A binder for this site on a bacterial PBS lyase HEAT-like repeat protein has to cover exposed tryptophans and small nonpolar residues while accommodating the acidic and basic side chains around them. Burying the former without leaving the latter short of water or partners is the chemical problem. All structures and binding outcomes described here come from computation, with no experimental measurement behind them.

Target sequence: MENKSKKSNDAEIKKLISKLESNNGSERQKAREALVKIGKDSIDYLAALVSNHKHIYRWEAVKTLAEIGDPVTIPLLIQALEDDVVGVRWIAAEGLIKLGKHSIKPLLETLTKKSDSVFILEGVHHVFYDLRENNELPEGFPTEKLLSALKNSEWAASAIPLVIELLKK

Starting minibinder, 63 residues: MTEEEAERIVQEFFDRLYAEQPGITLADDIERAFLAALQENGEKPDDRRKLVKAYKKIYAERQ

Folding the sequences together gives this model.
């Protein structure tokens, strides 16, 4: 069988990124799988695609970041929670769920800054709901109170003191 | 929406997808088509969650 040599040089990654922009779905999928296998070294190159004007390329970038599953991707996944396209927001939330407990503090921090963003509220609710279902929230986490508060921006703003206390530990 | 309603909506999505694109086979292309339909049909977060759960179940059944 082939050696598991990993090429993380700049030229190889740039070639794979350009293939994420292919009109051919099979080519995009293979490029994504290769970038995931490279892992962390791909992340900075993927970051540029997260802001691309075409949603299919943003989706490919976010899906690749989610599949890499490295906590370094968290800021980019949170950025994608505010995407105009539901599919991009959904894949971003799934990536944050896959990161488990690593996502909790960054999401709470994001709430303190963006409690009036409908997309952030929906995304954070999505992630914490699933973390609860996966038993990945800390003992004593006020899950039901937080999930209820995330239902609209008026209630979320009233929960900020709770969020600040959670961030103090 | 109920889980039963979500399953009916997703079955209808697959029926329409395969009728319109009978050659579609890549899982990522199918998922992207579903997420696009979710943009128009899954207005409430709870409804989106039920639709995605139904999608995963029915996609697996159809394989």
């Amino acid at each position: 069988m082939e050696n598991k040599s990993k090429k993380s040089n700049d030229a190889e990654i740039k070639k794979l990124i350009s293939k994420l922009e292919s009109n051919n779905g099979s080519e995009r999928q293979k490029a994504r799988e290769a970038l995931v296998k490279i892992g962390k070294d791909s992340i900075d190159y993927l970051a540029a695609l997260v802001s691309n004007h075409k949603h299919i390329y943003r989706w490919e970038a976010v899906k690749t970041l989610a599949e890499i599953g490295d906590p370094v991707t968290i800021p980019l996944l949170i950025q994608a929670l505010e995407d105009d396209v539901v599919g991009v927001r959904w894949i971003a939330a799934e990536g944050l769920i896959k990161l488990g407990k690593h996502s909790i503090k960054p999401l709470l921090e994001t709430l303190t800054k963006k409690s009036d963003s409908v997309f952030i509220l929906e995304g954070v609710h999505h992630v914490f709901y699933d973390l609860r279902e996966n038993n990945e929230l800390p003992e004593g986490f006020p899950t039901e109170k937080l999930l209820s508060a995330l239902k609209n921006s008026e209630w979320a703003a009233s929960a900020i003191p709770l969020v600040i206390e959670l961030l103090k530990k | 929406m109920t889980e039963e309603e979500a399953e009916r909506i997703v079955q209808e999505f697959f029926d329409r997808l395969y009728a319109e694109q009978p050659g579609i086979t890549l899982a990522d292309d199918i998922e992207r088509a579903f997420l696009a339909a979710l943009q128009e049909n899954g207005e409430k977060p709870d409804d989106r969650r039920k639709l995605v759960k139904a999608y995963k179940k029915i996609y697996a059944e159809r394989q």

The binder meets the target through its second and third helices and the loop preceding helix 2. Substitutions always refer to the binder, and residues of the other chain are marked as the target's. Each mutant is built on, and compared with, the best design so far.

The first mutant combines p.Leu26Gln in the loop with p.Arg48Asn and p.Arg49Tyr in helix 3, and comes out behind in the prediction. Originally, Leu26 rests on target Ser26, Arg48 lies against target Trp90 and pairs with target Glu122, and Arg49 touches target Tyr129. The mutant cannot be placed reliably, so the fate of these contacts is unknown.

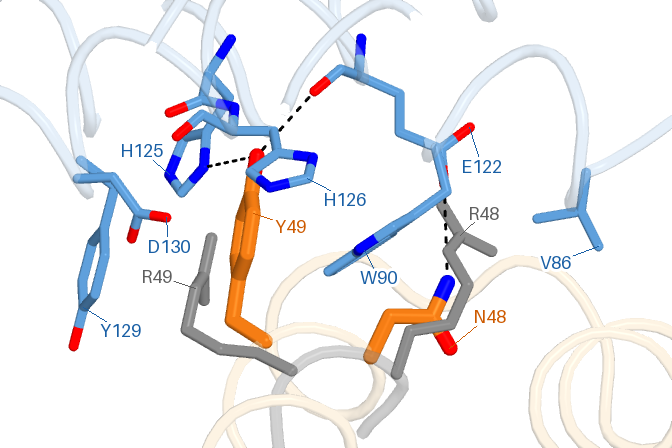
Substitutions p.Arg49Tyr and p.Arg48Asn near target Trp90, Glu122 and Tyr129, with old side chains gray, new ones orange and target residues blue. Dashes in these pictures mark polar contacts in a single prediction; the text goes by what most predictions agree on, which may be fewer bonds.

Together, p.Leu26His, p.Asp28Tyr and p.Asp29His are predicted to be strongly deleterious. Both aspartates sit early in helix 2, where Asp28 forms a salt bridge with target Arg32 and Asp29 grazes target Gly25 and Arg28. Removing negative charge beside these arginines may be costly, although no dependable model of the complex is available to show it.

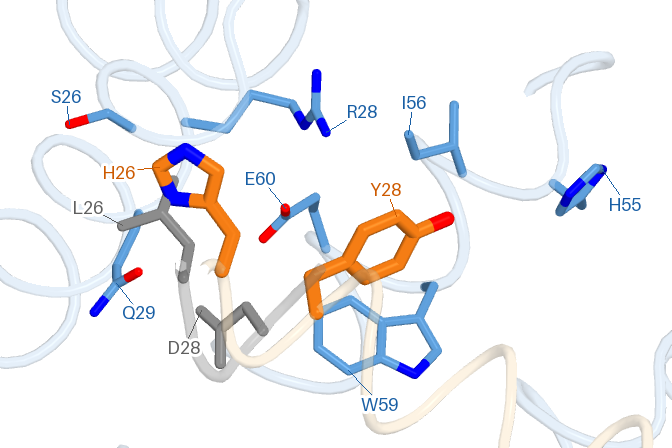
Substitutions p.Asp28Tyr and p.Leu26His with target Ser26, Arg28, Gln29 and Trp59.

On its own, p.Leu26His comes out far ahead in the prediction and is carried forward. Where leucine only leans on target Ser26, histidine fits against target Gly25 and Gln29, hydrogen bonding to the glycine backbone and to the glutamine. These polar contacts plausibly anchor the loop, even though Leu35 loses target Trp59 and Ile91, and Leu38 loses target Val86. The preceding result therefore probably stems from replacing one or both aspartates.

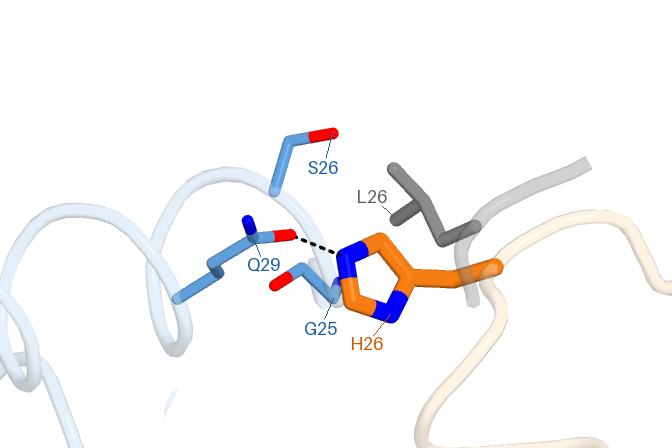
Substitution p.Leu26His beside target Gly25, Ser26 and Gln29.

In helix 3, the combination of p.Arg48Ile, p.Arg49Lys and p.Ile58Val is computed to be favorable, and all three are kept. Ile48 retains contact with target Trp90, giving up the salt bridge to target Glu122 but removing a positive charge near target Arg89. Lys49 preserves contact with target Tyr129 and a salt bridge to target Asp130, and adds target Trp90 and His126. Position 58 has no steady contact before or after. Reduced repulsion may contribute, but no substitution can be credited individually.

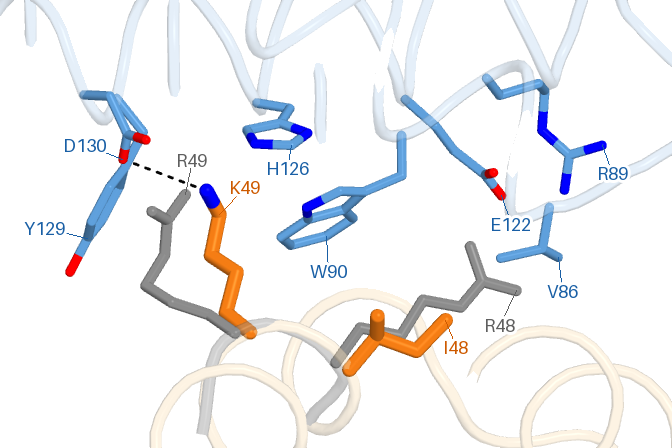
Substitutions p.Arg49Lys and p.Arg48Ile among target Arg89, Trp90, Glu122 and Asp130.

A helix 2 mutant carrying p.Asp28Glu, p.Arg32Lys and p.Leu35Tyr falls far behind in the prediction. Glu28 adds a salt bridge to target Arg28, while Lys32 pairs with target Glu60 but loses target Ile56. Tyr35 exchanges target Val86 for target Trp90. These mixed changes do not explain so large a setback.

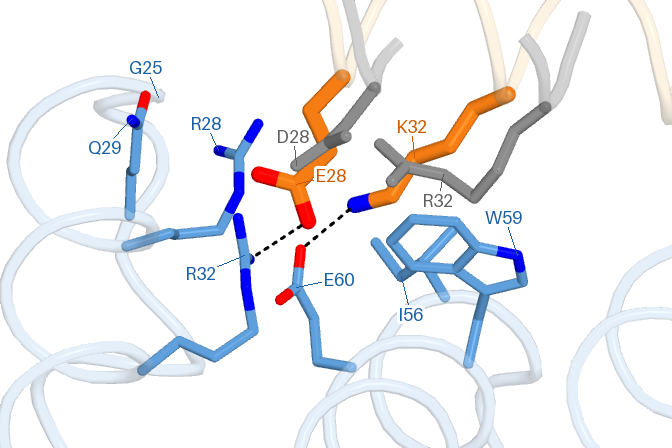
Substitutions p.Asp28Glu and p.Arg32Lys with target Arg28, Arg32, Ile56 and Glu60.

Combining p.Glu31Arg in helix 2 with p.Asp46Pro and p.Lys49Phe in helix 3 is computed to be highly unfavorable. Glu31 only brushes target Trp59, but Asp46 and Lys49 form salt bridges with target Lys151 and Asp130, respectively, which their replacements cannot make. Proline also lacks a backbone amide hydrogen and may disturb the helix. Both explanations are tentative, since the mutant's position on the target is uncertain.

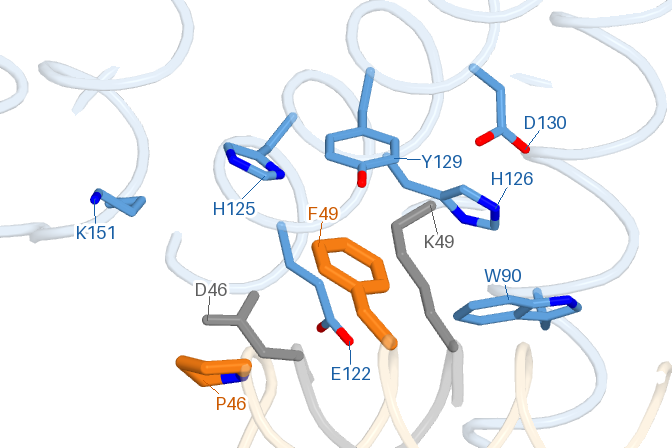
Substitutions p.Lys49Phe and p.Asp46Pro near target Tyr129, Asp130 and Lys151.

The loop reversion p.His26Leu is predicted to be deleterious. Leucine touches target Gly25 and Ser26, but its hydrocarbon side chain cannot reproduce the hydrogen bonds to target Gly25 and Gln29. This supports the inference that histidine contributes polar recognition as well as bulk.

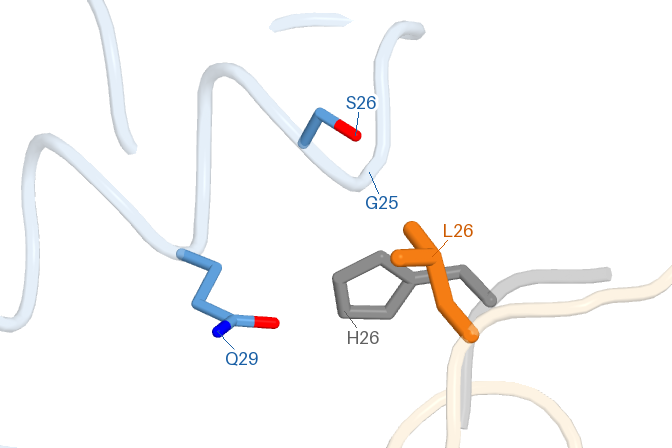
Substitution p.His26Leu beside target Gly25, Ser26 and Gln29.

With p.Arg32Glu, p.Leu35Phe and p.Ile48Leu, the prediction is essentially unchanged, and the set is not retained. Glu32 still lies against target Ile56 and Trp59, removes a like charge near target Arg28 and hydrogen bonds to target His55. Phe35 reaches target Trp90 in place of target Val86, and Leu48 stays on that tryptophan. Asp28 and Glu31 also gain salt bridges to target Lys63. The individual effects could be small or could cancel.

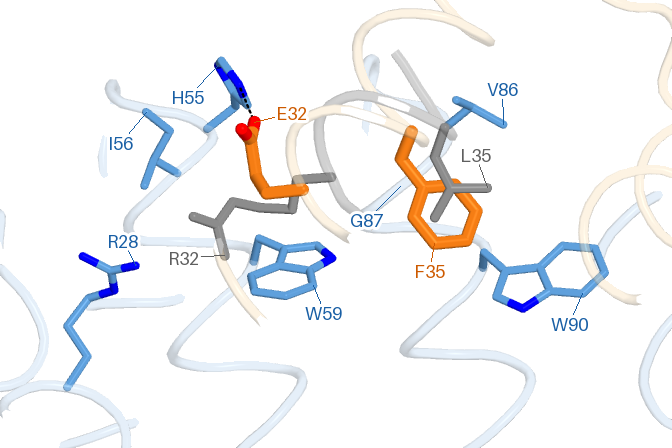
Substitutions p.Arg32Glu and p.Leu35Phe with target His55, Trp59, Val86 and Trp90.

Further along helix 2, p.Gln39Phe is computed to be strongly unfavorable. The glutamine hydrogen bonds to the backbone of target Asp84 and Val86. Phenylalanine contacts target Val86 and Trp90 without those bonds, while Leu35 shifts from target Val86 and Gly87 to target Trp90, and Pro45 loses target Glu122. Added nonpolar surface appears a poor exchange for satisfying the backbone where a target loop enters a helix.

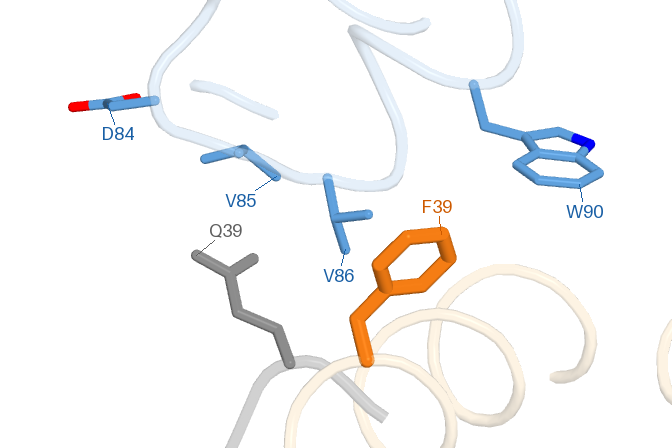
Substitution p.Gln39Phe near target Asp84, Val85, Val86 and Trp90.

The mutant bearing p.Arg32Val, p.Gln39Ile and p.Val52Ile comes out far behind in the prediction. It replaces the arginine lying across target Ile56 and Trp59, removes the Gln39 amide and enlarges a helix 3 side chain next to target Trp90. No trustworthy bound arrangement emerges. Lost hydrogen bonds and the modest helix propensity of beta-branched residues are possible causes.

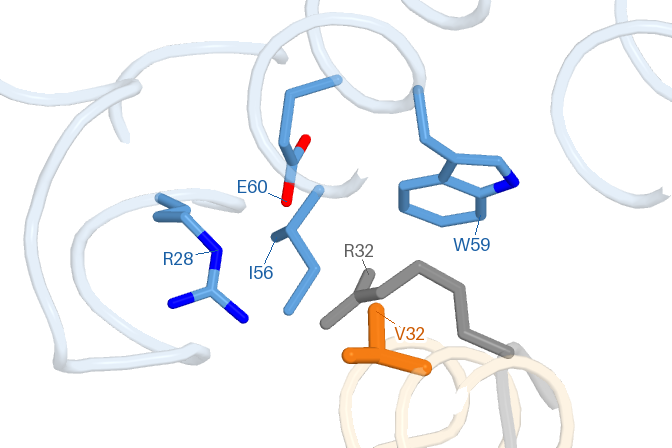
Substitution p.Arg32Val with target Arg28, Ile56, Trp59 and Glu60.

Near the start of helix 2, p.Asp29Tyr is predicted to be severely deleterious. Aspartate now forms a salt bridge with target Arg28. Tyrosine instead lies against target Gly25, Trp59 and Glu60, hydrogen bonding to the Gly25 backbone and to target Arg32 and Glu60. Meanwhile His26 loses its hold on target Gly25. The ring seems to gain its contacts at the expense of a more useful charge pair and loop anchor.

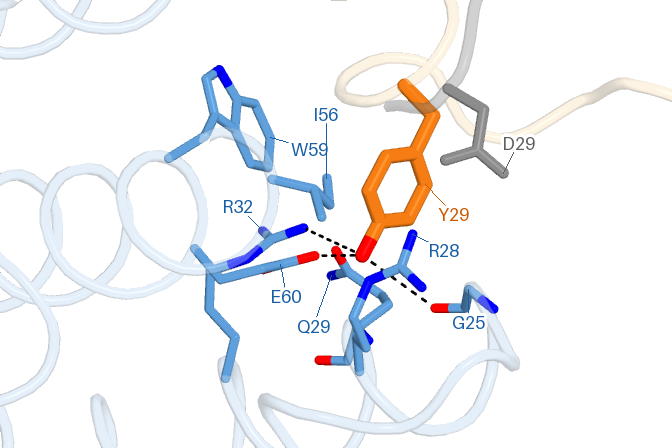
Substitution p.Asp29Tyr among target Gly25, Arg28, Arg32, Trp59 and Glu60.

Introducing amides through p.His26Asn, p.Asp28Gln and p.Arg32Gln is computed to be very unfavorable. Asn26 touches target Gly25 but makes none of histidine's hydrogen bonds. Gln28 trades the salt bridge with target Arg32 for hydrogen bonds to that residue and target Glu60, and Gln32 stays on target Ile56 and Trp59. Relief of like-charge contacts at positions 28 and 32 apparently fails to offset the losses, which cannot be apportioned.

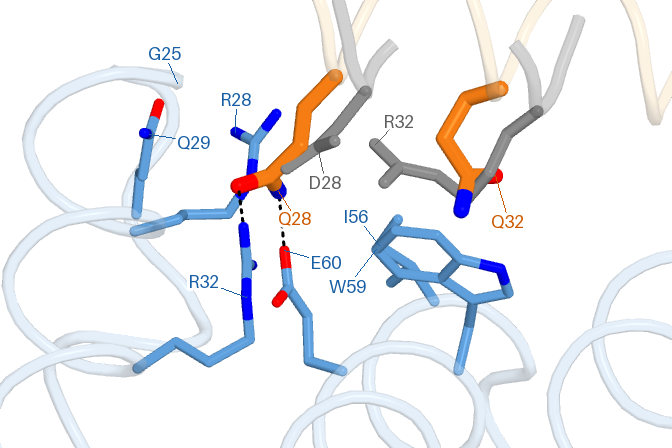
Substitutions p.Asp28Gln and p.Arg32Gln near target Gln29, Arg32, Trp59 and Glu60.

Made alone, p.Leu35Phe is predicted to be beneficial and joins the best design so far. From the middle of helix 2, phenylalanine keeps leucine's contacts with target Val86 and Gly87 and extends to target Trp90. Glycine's lack of a side chain plausibly leaves room for the ring. The earlier mutants with an aromatic residue here lack the target Val86 contact, and their other substitutions may mask any benefit.

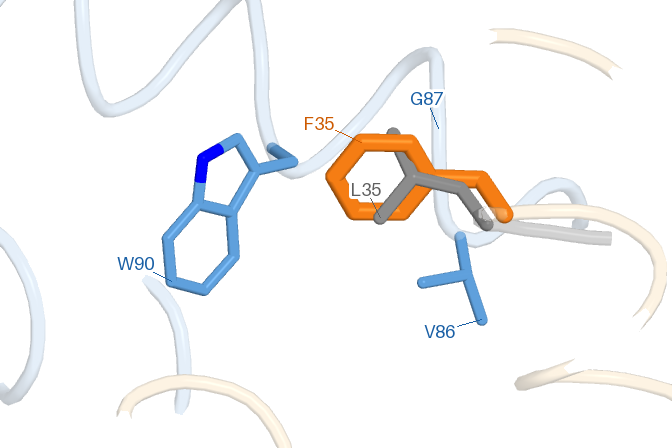
Substitution p.Leu35Phe against target Val86, Gly87 and Trp90.

The prediction puts the combination of p.Asp28Phe, p.Phe35Glu and p.Val52Asn far behind. It removes the charge partner of target Arg32 and introduces polar groups where Phe35 and Val52 cover target Trp90. Such groups would be costly to bury on a nonpolar patch, though the modelled complex is too uncertain to establish new contacts.

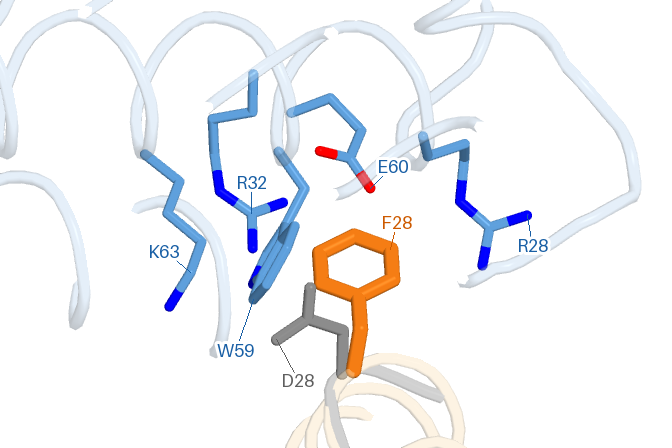
Substitution p.Asp28Phe, overlaid on the earlier design's pose, with target Arg28, Arg32, Trp59 and Lys63.

The single substitution p.Gln39Val is computed to be unfavorable. Valine maintains contact with target Val86 but cannot hydrogen bond to the backbone of target Asp84 and Val86. Since both a small and a large nonpolar replacement fare worse, the amide itself is probably what matters.

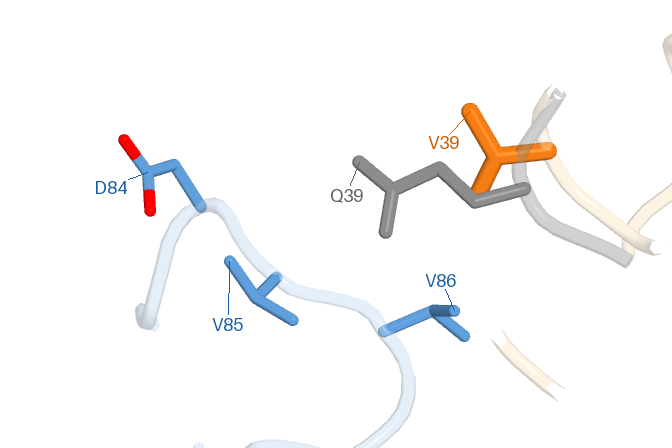
Substitution p.Gln39Val beside target Asp84, Val85 and Val86.

Repeated with Phe35 present, p.Asp29Tyr comes out behind in the prediction. Tyrosine makes much the same contacts as before and also engages target Gln29. Again the salt bridge to target Arg28 disappears and His26 is separated from target Gly25. The penalty is smaller in this background, but the recurring pattern suggests that tyrosine competes with the loop histidine.

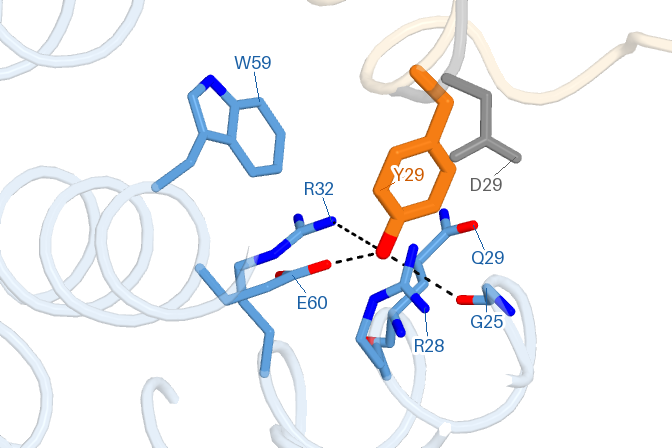
Substitution p.Asp29Tyr with target Gly25, Arg28, Gln29 and Glu60.

In helix 2, p.Glu31Trp is predicted to be neutral and is not adopted. Glutamate only skims target Trp59, Lys63 and Ile91, whereas tryptophan settles against target Trp59. An extra aromatic contact at this apparently peripheral position brings no net computed gain.

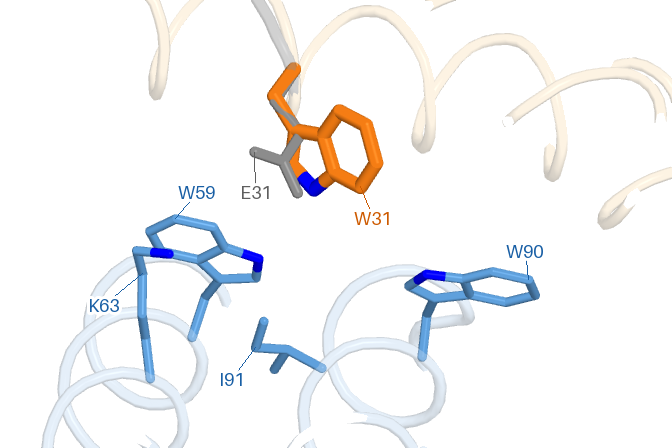
Substitution p.Glu31Trp near target Trp59, Lys63, Trp90 and Ile91.

At the same position, p.Glu31Gln comes out level in the prediction, so glutamate stays. Glutamine makes the same glancing approach to target Trp59, Lys63 and Ile91, suggesting that the negative charge contributes little in this design.

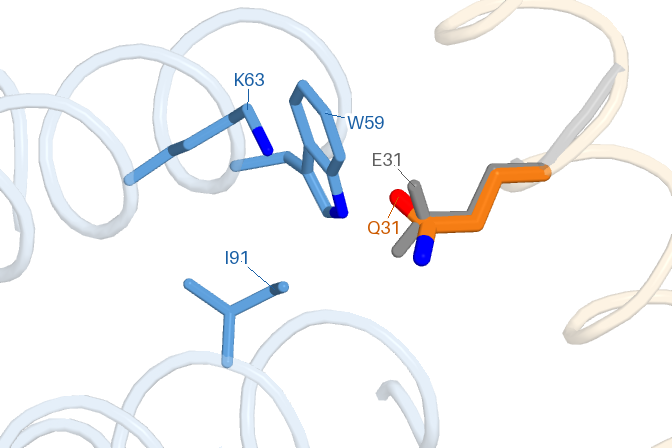
Substitution p.Glu31Gln with target Trp59, Lys63 and Ile91.

In the loop, p.His26Ile is predicted to be deleterious. Like leucine, isoleucine rests on target Gly25 and Ser26 and forfeits the hydrogen bonds to target Gly25 and Gln29. Elsewhere, Lys49 loses target Tyr129, while Glu31 pairs with target Lys63 and Gln39 reaches target Val85. Those gains do not appear to compensate for the missing imidazole.

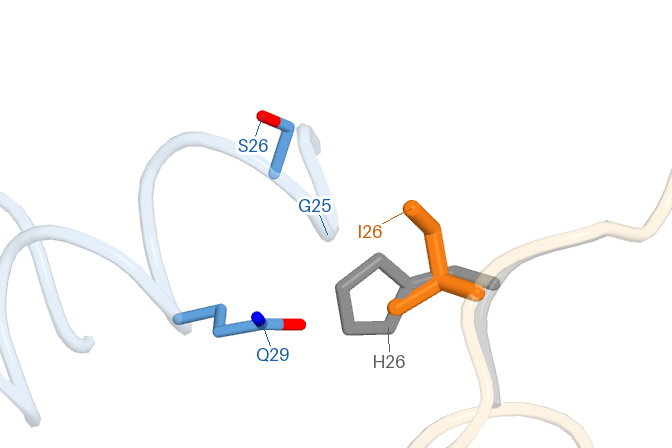
Substitution p.His26Ile beside target Gly25, Ser26 and Gln29.

The best design overall carries p.Leu26His, p.Leu35Phe, p.Arg48Ile, p.Arg49Lys and p.Ile58Val. It comes out far ahead of the starting design in the prediction, with a confidently modelled interface.

Final sequence: MTEEEAERIVQEFFDRLYAEQPGITHADDIERAFFAALQENGEKPDDIKKLVKAYKKVYAERQ

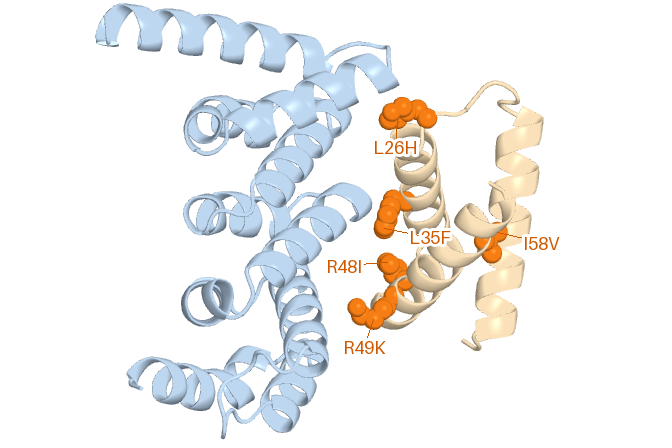
The whole final complex, with the target pale blue, the binder pale orange and side chains that differ from the start shown as orange spheres.

For this target, the predictions favor nonpolar cover over target Trp90, flanked by well-placed polar groups. Phe35 spans target Val86, Gly87 and Trp90, with aliphatic Ile48 and Val52 also lying on the tryptophan. The clearest polar preferences are histidine at position 26, hydrogen bonding to target Gly25 and Gln29, and glutamine at position 39, engaging the backbone of target Asp84 and Val86. In the favored design, Asp28, Asp29, Arg32, Asp46 and Lys49 pair with target Arg32, Arg28, Glu60, Lys151 and Asp130, respectively, although of these binder positions only 29 is tested in isolation. Position 31 tolerates both an amide and a large aromatic side chain.

The predictions disfavor nonpolar replacements at positions 26 and 39, tyrosine at position 29, and combinations that strip away salt bridges or put polar groups at positions 35 and 52. Additional contacts appear most useful when the existing hydrogen bonds to the target backbone stay intact.